# Fitting an antibody to a molybdopterin synthase sulfur carrier subunit

A surface that mixes charged, polar and nonpolar groups poses a chemical problem: a binder must cover the greasy parts without stranding the polar ones away from water. This site, on the molybdopterin synthase sulfur carrier subunit from Bacteroidota, spread such a mixture across strands, loops and a helical face. The binder was an antibody Fv, examined as a ranked series of variants. All structures and binding changes here were predicted by a computational model, not observed in experiments.

Target sequence: MGSVEHKFKVLAFGMIAEKLKTSELELEGIPSTEVLKGYLFQQYPEIKDTKFSISVNRKQVKGDSPIPNEAEVALLPPFSGG

Starting design: VH: QVQLQESGPGLVKPSETLSLTCTVSGFTSSKLAIHWVRQAPGKGLEWLGVIHTSGSTTYNTPFTSRLTISVDTSKNQFSLKLSSVTAADTAVYYCAREIGLAFYHWGQGTLVTVSS VL: EIVLTQSPDFQSVTPKEKVTITCRASQSVGLNLHWYQQKPDQSPKLLIKHASFLMSGIPSRFSGSGSGTDFTLTINSLEAEDAATYYCQQSRSTPWTFGQGTKLEIK

In silico complex, binder last:
């Protein structure tokens, strides 16, 4: 009881990295991409009006998607080519 | 395996300062988010605020003038001070460790009674 | 401030029956809604995080659902040990808030 789960890395690019003041975060306890958005808006209010797309292990996601343990999650600017 | 334990005086006089310590042990992460939550006897839960090991804090609005939450990172001890207490501050005080926006671990709680 | 309203406030329940507790938020909290169980003289215990994710060690008769403003905690076949007070809690925005609680008793 009290085990850590859903430990993963978040990579941030462009304006998102500027607003987070870092290009990389290590997070835990966040099981899905919608939960991740809520976490980021709470912890980094400057990002809440910033649009971005999310990839999980180099696959872009559209809706709420699971985040596996040890995943690599990327936050990409809306104009990064797509 | 993570353990939190609240400690401090159980009785505080009106107008004085309530002072509590939460000691955290058995964790594997170098970063902690510790919240304080209280519960008046027979009542529900009330969030007071949060501190991170960085020292960053956020307080519930009614408490911003009276509440100070601090951390001693060398001891993993998190302190709460609530000034100018009244009988309305009588409650069980919990510290809780947040992971990913949820309270995974709670201390056993400590009752503080405000009474003359 | 986001107000969480639970229903019912109190329920007396027969063992093995299904129990449903609702939590309604005054504004959207997305999936940032968590459920805790508190037995008398004990600390709260996290049952379900992020609306529907059951914590390790919690019996599978517990489940959660919902998003946005309307959330449900379900106990599919109540056991005597489930007599407790249940709280929802939102972590979408500060101040973080709890529902007023739902007390379950065994008939």

Numbering runs sequentially along each chain, without a standard antibody scheme. Binder residues are marked heavy or light, and all others belong to the target.

## Heavy CDR3 and the light-chain loops

In the starting design, heavy Arg97 formed a salt bridge with the target's Glu28, heavy Ile99 lay against that same glutamate, and heavy Leu101 met Tyr39. Light CDR2 covered Pro31 and Val35, while light Lys49 paired with Glu5.

Trial 1 put tyrosine in place of heavy Ile99, and predicted binding was greatly reduced. The isoleucine had rested against Glu28, whereas the variant could not be placed reliably on the target. Glutamate has a short hydrocarbon stem, which probably suited a compact aliphatic neighbour better than a long aromatic one.

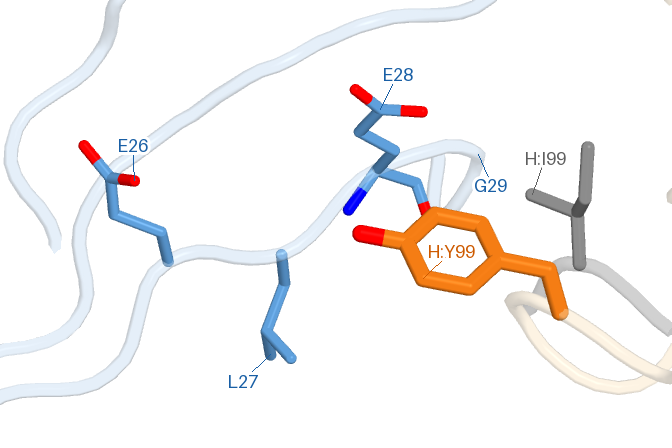
Tyrosine in place of heavy Ile99 near target Glu28 and Gly29, with the old side chain gray, the new one orange and target residues blue, as in all close-ups. The close-ups each come from a single predicted structure, whose polar contacts are dashed; a bond that most other predictions lack is treated as absent in the text.

Trial 2 combined tyrosine in place of heavy Gly100 with lysine in place of heavy His105, and came out far behind the start in the prediction. The glycine had brushed Glu28, Gly29 and Ile30, while the histidine had no lasting contact. No dependable complex emerged. Crowding by the new ring was plausible, though neither swap was tested alone.

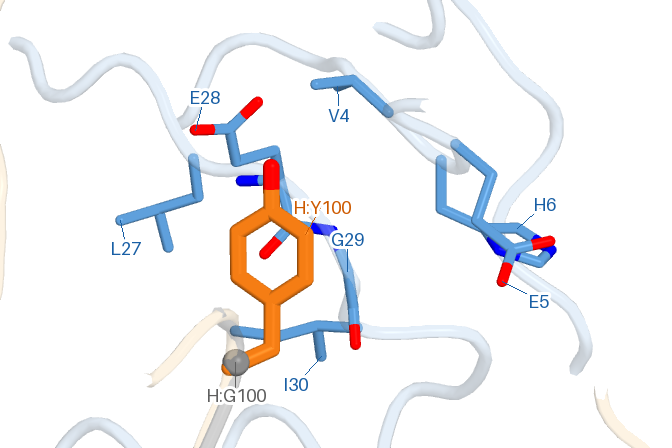
Tyrosine in place of heavy Gly100, overlaid on the earlier design's pose near target Glu28, Gly29 and Ile30.

With arginine in place of light Ser93, trial 3 left predicted binding essentially unchanged. The serine had only grazed Gln42, and the arginine found no steady partner, so little seemed to depend on this side chain. The swap was not kept.

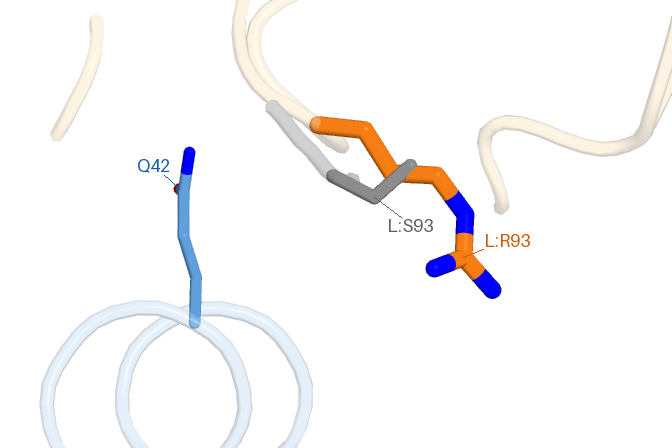
Arginine in place of light Ser93, shown with target Gln42.

Trial 4 introduced methionine in place of heavy Glu98 and leucine in place of light Phe53, and was predicted to bind far more weakly. The phenylalanine had covered Pro31, the glutamate had made no regular target contact, and the variant's placement was uncertain. Aromatic faces pair well with proline rings, so leucine may have fitted less well, but the heavy-chain swap could also have disturbed its own loop.

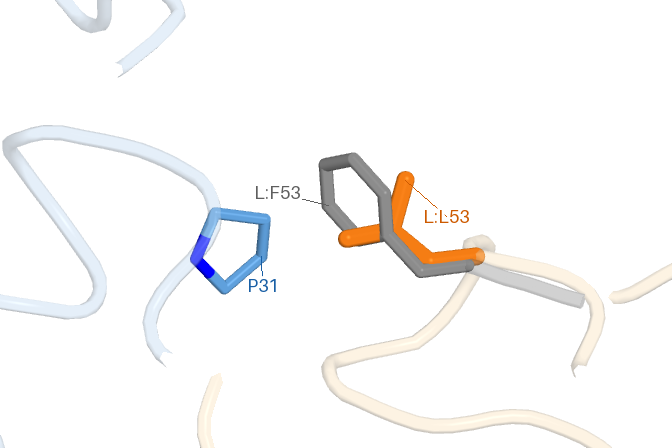
Leucine in place of light Phe53, overlaid on the earlier design's pose beside target Pro31.

Trial 5 put phenylalanine in place of heavy Leu101 and arginine in place of light Ser52, and predicted binding was improved. Where the leucine had reached only Tyr39, the ring also lay against Gln42 and Gln43. The serine had lacked a partner, but the longer, positive arginine formed a salt bridge with Asp64. Broader coverage of the helix, the charge pair or both could explain the gain. Both swaps entered the best design so far.

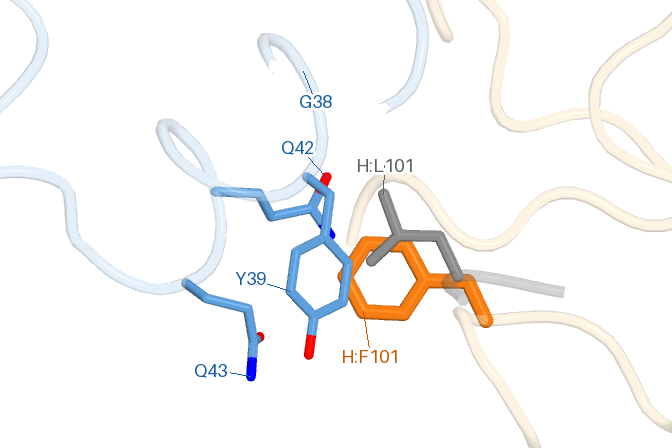
Phenylalanine in place of heavy Leu101, with target Tyr39, Gln42 and Gln43.

## The helical face and the loop around Pro31

Trial 6 carried leucine in place of heavy Phe101, proline in place of heavy Tyr104 and tyrosine in place of light Phe53. It came out about level with the trial 5 design in the prediction. Leucine again reached only Tyr39, and the proline, like its predecessor, just skimmed the target. Light Tyr53 stayed on Pro31 and hydrogen-bonded to Ser32, while light Lys49 traded its Pro31 contact for a hydrogen bond to the Gly29 backbone. Gains and losses may have cancelled, and nothing was carried forward.

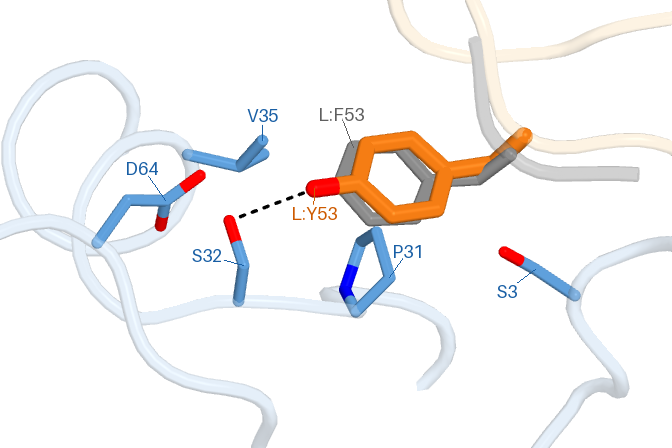
Tyrosine in place of light Phe53, with target Pro31, Ser32 and Val35.

In trial 7, leucine in place of heavy Gly100, glutamine in place of heavy Phe101 and tyrosine in place of light Lys49 were together predicted to diminish binding sharply. The glycine had sat close to Ile30 and its neighbours, the phenylalanine on the helix and the lysine against Pro31. Without a trustworthy model of the new complex, crowding could not be distinguished from the loss of a ring or a charge.

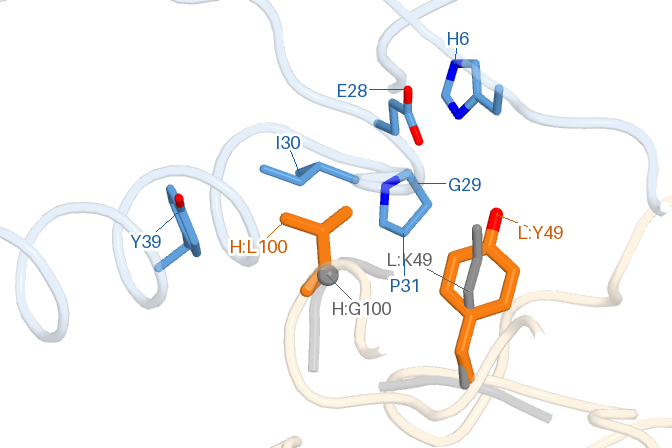
Leucine in place of heavy Gly100 and tyrosine in place of light Lys49, with target Gly29, Ile30, Pro31 and Tyr39.

Trial 8 used threonine in place of heavy Phe101 and phenylalanine in place of heavy Tyr104, and fell far behind in the prediction. Its bound arrangement was unresolved. The tyrosine had made only glancing contact with Ser3, Val4 and Gly29. A short threonine seemed unlikely to span Tyr39, Gln42 and Gln43 as the ring had, although the paired swaps left the cause open.

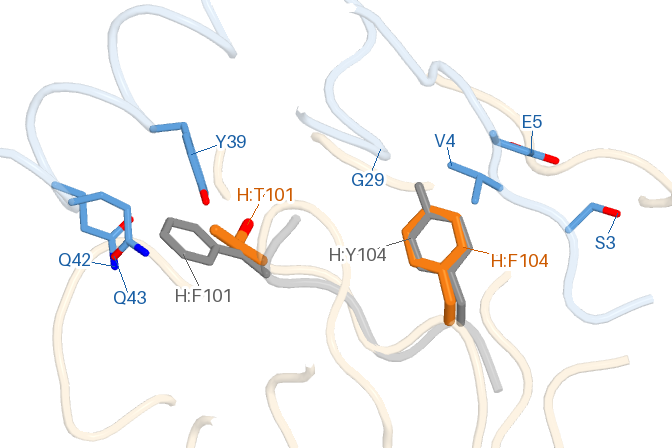
Threonine in place of heavy Phe101 and phenylalanine in place of heavy Tyr104, with target Ser3, Val4, Tyr39 and Gln42.

Trial 9 placed tyrosine in place of light Ser91, which greatly reduced predicted binding. The serine had hydrogen-bonded to Gln42 through its backbone, and the variant gave no convincing complex. Tyrosine offers the same backbone atoms, so the penalty presumably came from accommodating its much larger side chain.

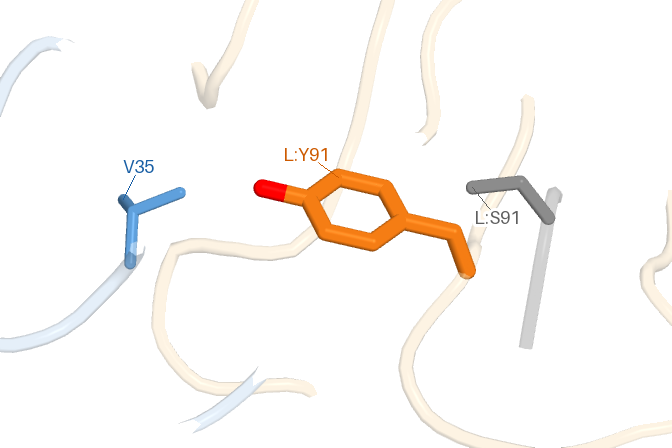
Tyrosine in place of light Ser91, shown with target Val35.

Trial 10 brought glutamate in place of heavy Tyr104, aspartate in place of light Gly30 and lysine in place of light Arg52. It was predicted to bind more tightly and became the best design so far. The new lysine preserved the Asp64 salt bridge, the glutamate only brushed Gly29, and the aspartate, like the glycine, had no steady partner. Light Lys49 gained a hydrogen bond to the Gly29 backbone, but that had also appeared in trial 6 without a net gain. The contacts therefore explained this result only partly.

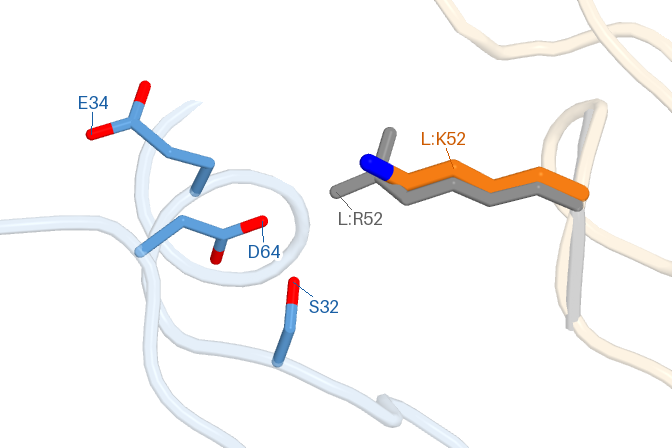
Lysine in place of light Arg52, with target Ser32, Glu34 and Asp64.

## The stretch from Glu28 to Ser32

Asparagine in place of heavy Ile99, in trial 11, came out far behind the trial 10 design in the prediction. The isoleucine's contact with Glu28 gave way to an ill-defined complex. Asparagine is similar in size but polar, so this result and trial 1 together suggested that both shape and nonpolar character mattered here.

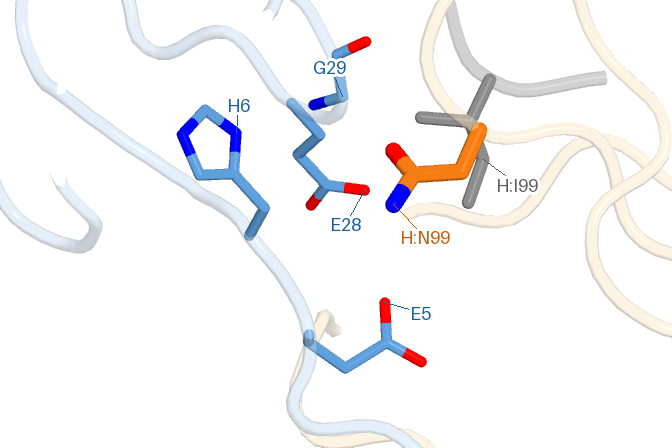
Asparagine in place of heavy Ile99, with target Glu5, Glu28 and Gly29.

Trial 12 tested histidine in place of light Phe53, and predicted binding was reduced. The phenylalanine by then covered Pro31, Ser32 and Val35, of which histidine retained only Pro31. A smaller, more polar ring was apparently a poorer cover for this largely nonpolar patch.

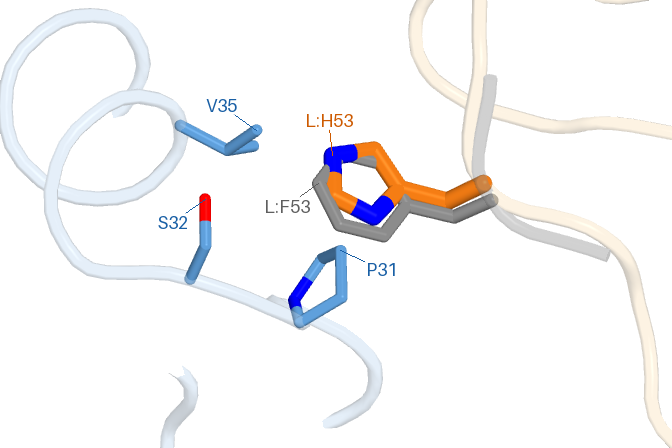
Histidine in place of light Phe53, with target Pro31, Ser32 and Val35.

Trial 13 combined threonine in place of heavy Gly26, serine in place of heavy Gly100 and arginine in place of heavy Phe101, and was predicted to bind much more weakly. Heavy position 26 had no stable contact before or after. The serine added a hydrogen bond to the Glu28 backbone and lay against Ile30, but the arginine held only Gln42, giving up Tyr39 and Gln43. Lost helix coverage may have outweighed the new contacts, especially as a hydroxyl must shed water to bond within an interface.

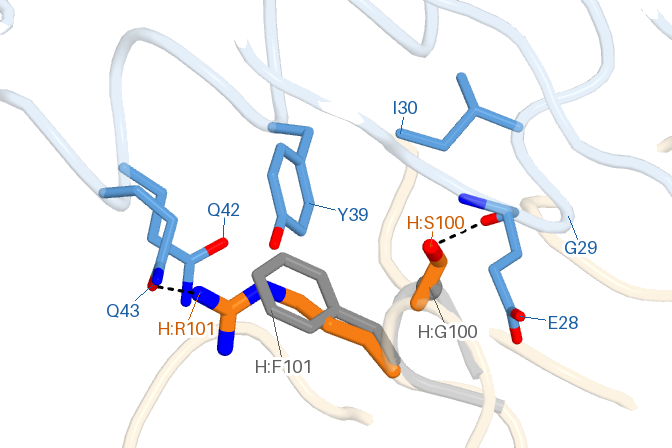
Arginine in place of heavy Phe101 and serine in place of heavy Gly100, with target Glu28, Ile30, Tyr39 and Gln42.

In trial 14, aspartate in place of heavy Ser29 and threonine in place of both heavy Arg97 and heavy Phe101 left predicted binding greatly reduced. The serine had hydrogen-bonded to Glu28, and the arginine had balanced its charge. No reliable structure resulted. Removing both partners while adding a nearby negative charge probably disfavored Glu28, but the ring on the helix was lost too.

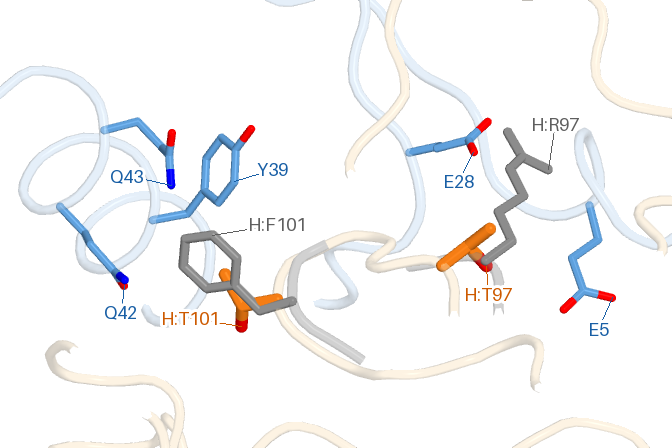
Threonine in place of both heavy Arg97 and heavy Phe101, with target Glu28, Tyr39, Gln42 and Gln43.

Trial 15 put alanine in place of heavy Gly100, a swap predicted to boost binding greatly. Glycine had only skimmed Glu28, Ile30 and Tyr39, whereas alanine settled against Ile30 and Tyr39. Its methyl group probably filled a small nonpolar gap and may also have stiffened the loop. Tyrosine, leucine and serine had appeared here only alongside other swaps, so those trials had not shown that glycine was required. The alanine variant became the best design so far.

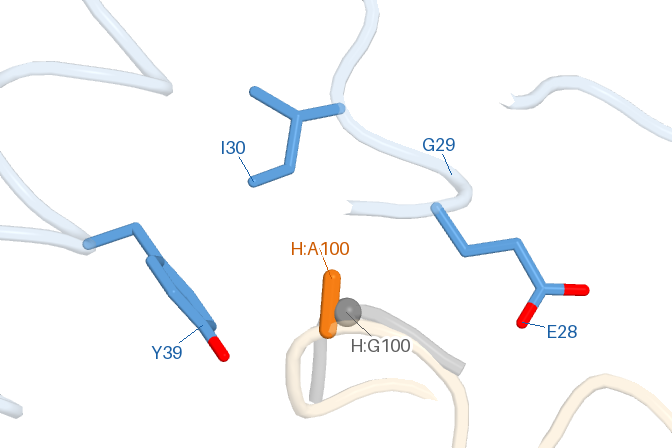
Alanine in place of heavy Gly100, with target Glu28, Ile30 and Tyr39.

## Around light CDR2 and heavy CDR1

Trial 16 introduced tyrosine in place of light Lys49, glutamate in place of light His50 and methionine in place of light Phe53. It came out far behind the trial 15 design in the prediction. The original residues had supplied the Gly29 hydrogen bond and covered Pro31, Ser32 and Val35, and the variant could not be positioned with any certainty. A carboxylate beside nonpolar Val35 was one of several possible liabilities.

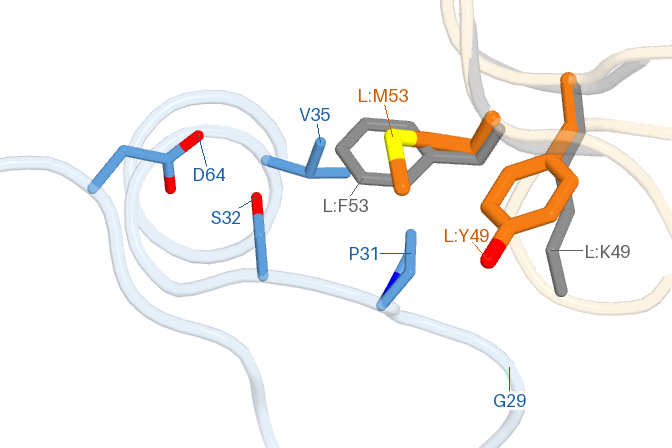
Methionine in place of light Phe53 and tyrosine in place of light Lys49, overlaid on the earlier design's pose near target Gly29, Pro31 and Val35.

Trial 17 made a single swap, methionine in place of light Lys49, and was predicted to bind far more weakly. Methionine lay against Pro31 but lost the hydrogen bond to the Gly29 backbone. Heavy Ala100 also lost contact with Tyr39, and light Lys52 its salt bridge with Asp64. Since methionine resembles lysine without the charged tip, that tip seemed to help seat both chains, even from a framework position.

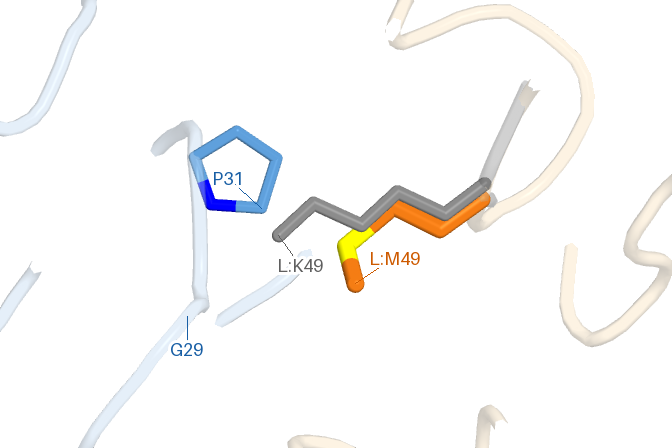
Methionine in place of light Lys49, with target Gly29 and Pro31.

Trial 18 paired glutamine in place of heavy Thr28 with tyrosine in place of light Ser91, and predicted binding was sharply reduced. The threonine had rested on Glu5 and hydrogen-bonded to Glu5 and Lys7, while glutamine held neither. The tyrosine kept the backbone bond to Gln42, light His50 gained contact with Pro31, and light Leu31 lost Glu34. Because the tyrosine alone had been costly in trial 9, the drop could not be assigned to the lost threonine contacts.

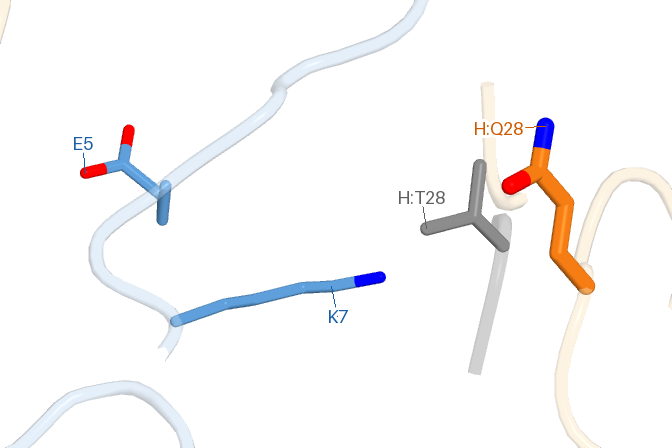
Glutamine in place of heavy Thr28, with target Glu5 and Lys7.

## The whole interface

The trial 15 design was the best overall, with a confidently modelled interface and far better predicted binding than the start. It carried forward heavy Ala100, Phe101 and Glu104, and light Asp30 and Lys52.

Final design: VH: QVQLQESGPGLVKPSETLSLTCTVSGFTSSKLAIHWVRQAPGKGLEWLGVIHTSGSTTYNTPFTSRLTISVDTSKNQFSLKLSSVTAADTAVYYCAREIAFAFEHWGQGTLVTVSS VL: EIVLTQSPDFQSVTPKEKVTITCRASQSVDLNLHWYQQKPDQSPKLLIKHAKFLMSGIPSRFSGSGSGTDFTLTINSLEAEDAATYYCQQSRSTPWTFGQGTKLEIK

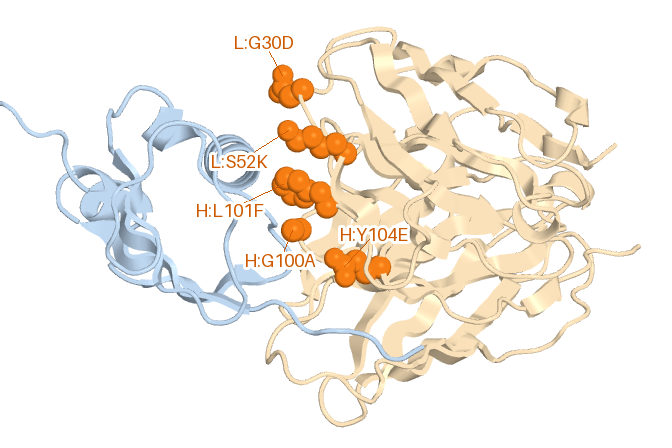
The final complex, with the target pale blue, the binder pale orange and side chains that differ from the start as orange spheres.

The predictions favored a heavy CDR3 with positive Arg97 and compact, nonpolar Ile99 facing the target's Glu28. They also favored a methyl group at heavy position 100 against Ile30 and Tyr39, the clearest single gain. Heavy position 101 suited a large hydrophobic side chain on the helix, with phenylalanine reaching further than leucine, although that swap was never isolated.

On the light chain, the preferred designs had lysine at position 49 for the target's Gly29 backbone, a positive side chain at 52 for Asp64, and phenylalanine, or possibly tyrosine, at 53 over Pro31. They also retained small light Ser91 near Gln42 and heavy Thr28 beside Glu5 and Lys7.

The predictions argued against a bulky or polar residue at heavy 99, a large ring at light 91, a small polar ring at light 53 and loss of the charged tip at light 49. Less certainly, because the evidence came from combined swaps, they disfavored anything larger than alanine at heavy 100, polar side chains at heavy 101 and removal of the partners of Glu28.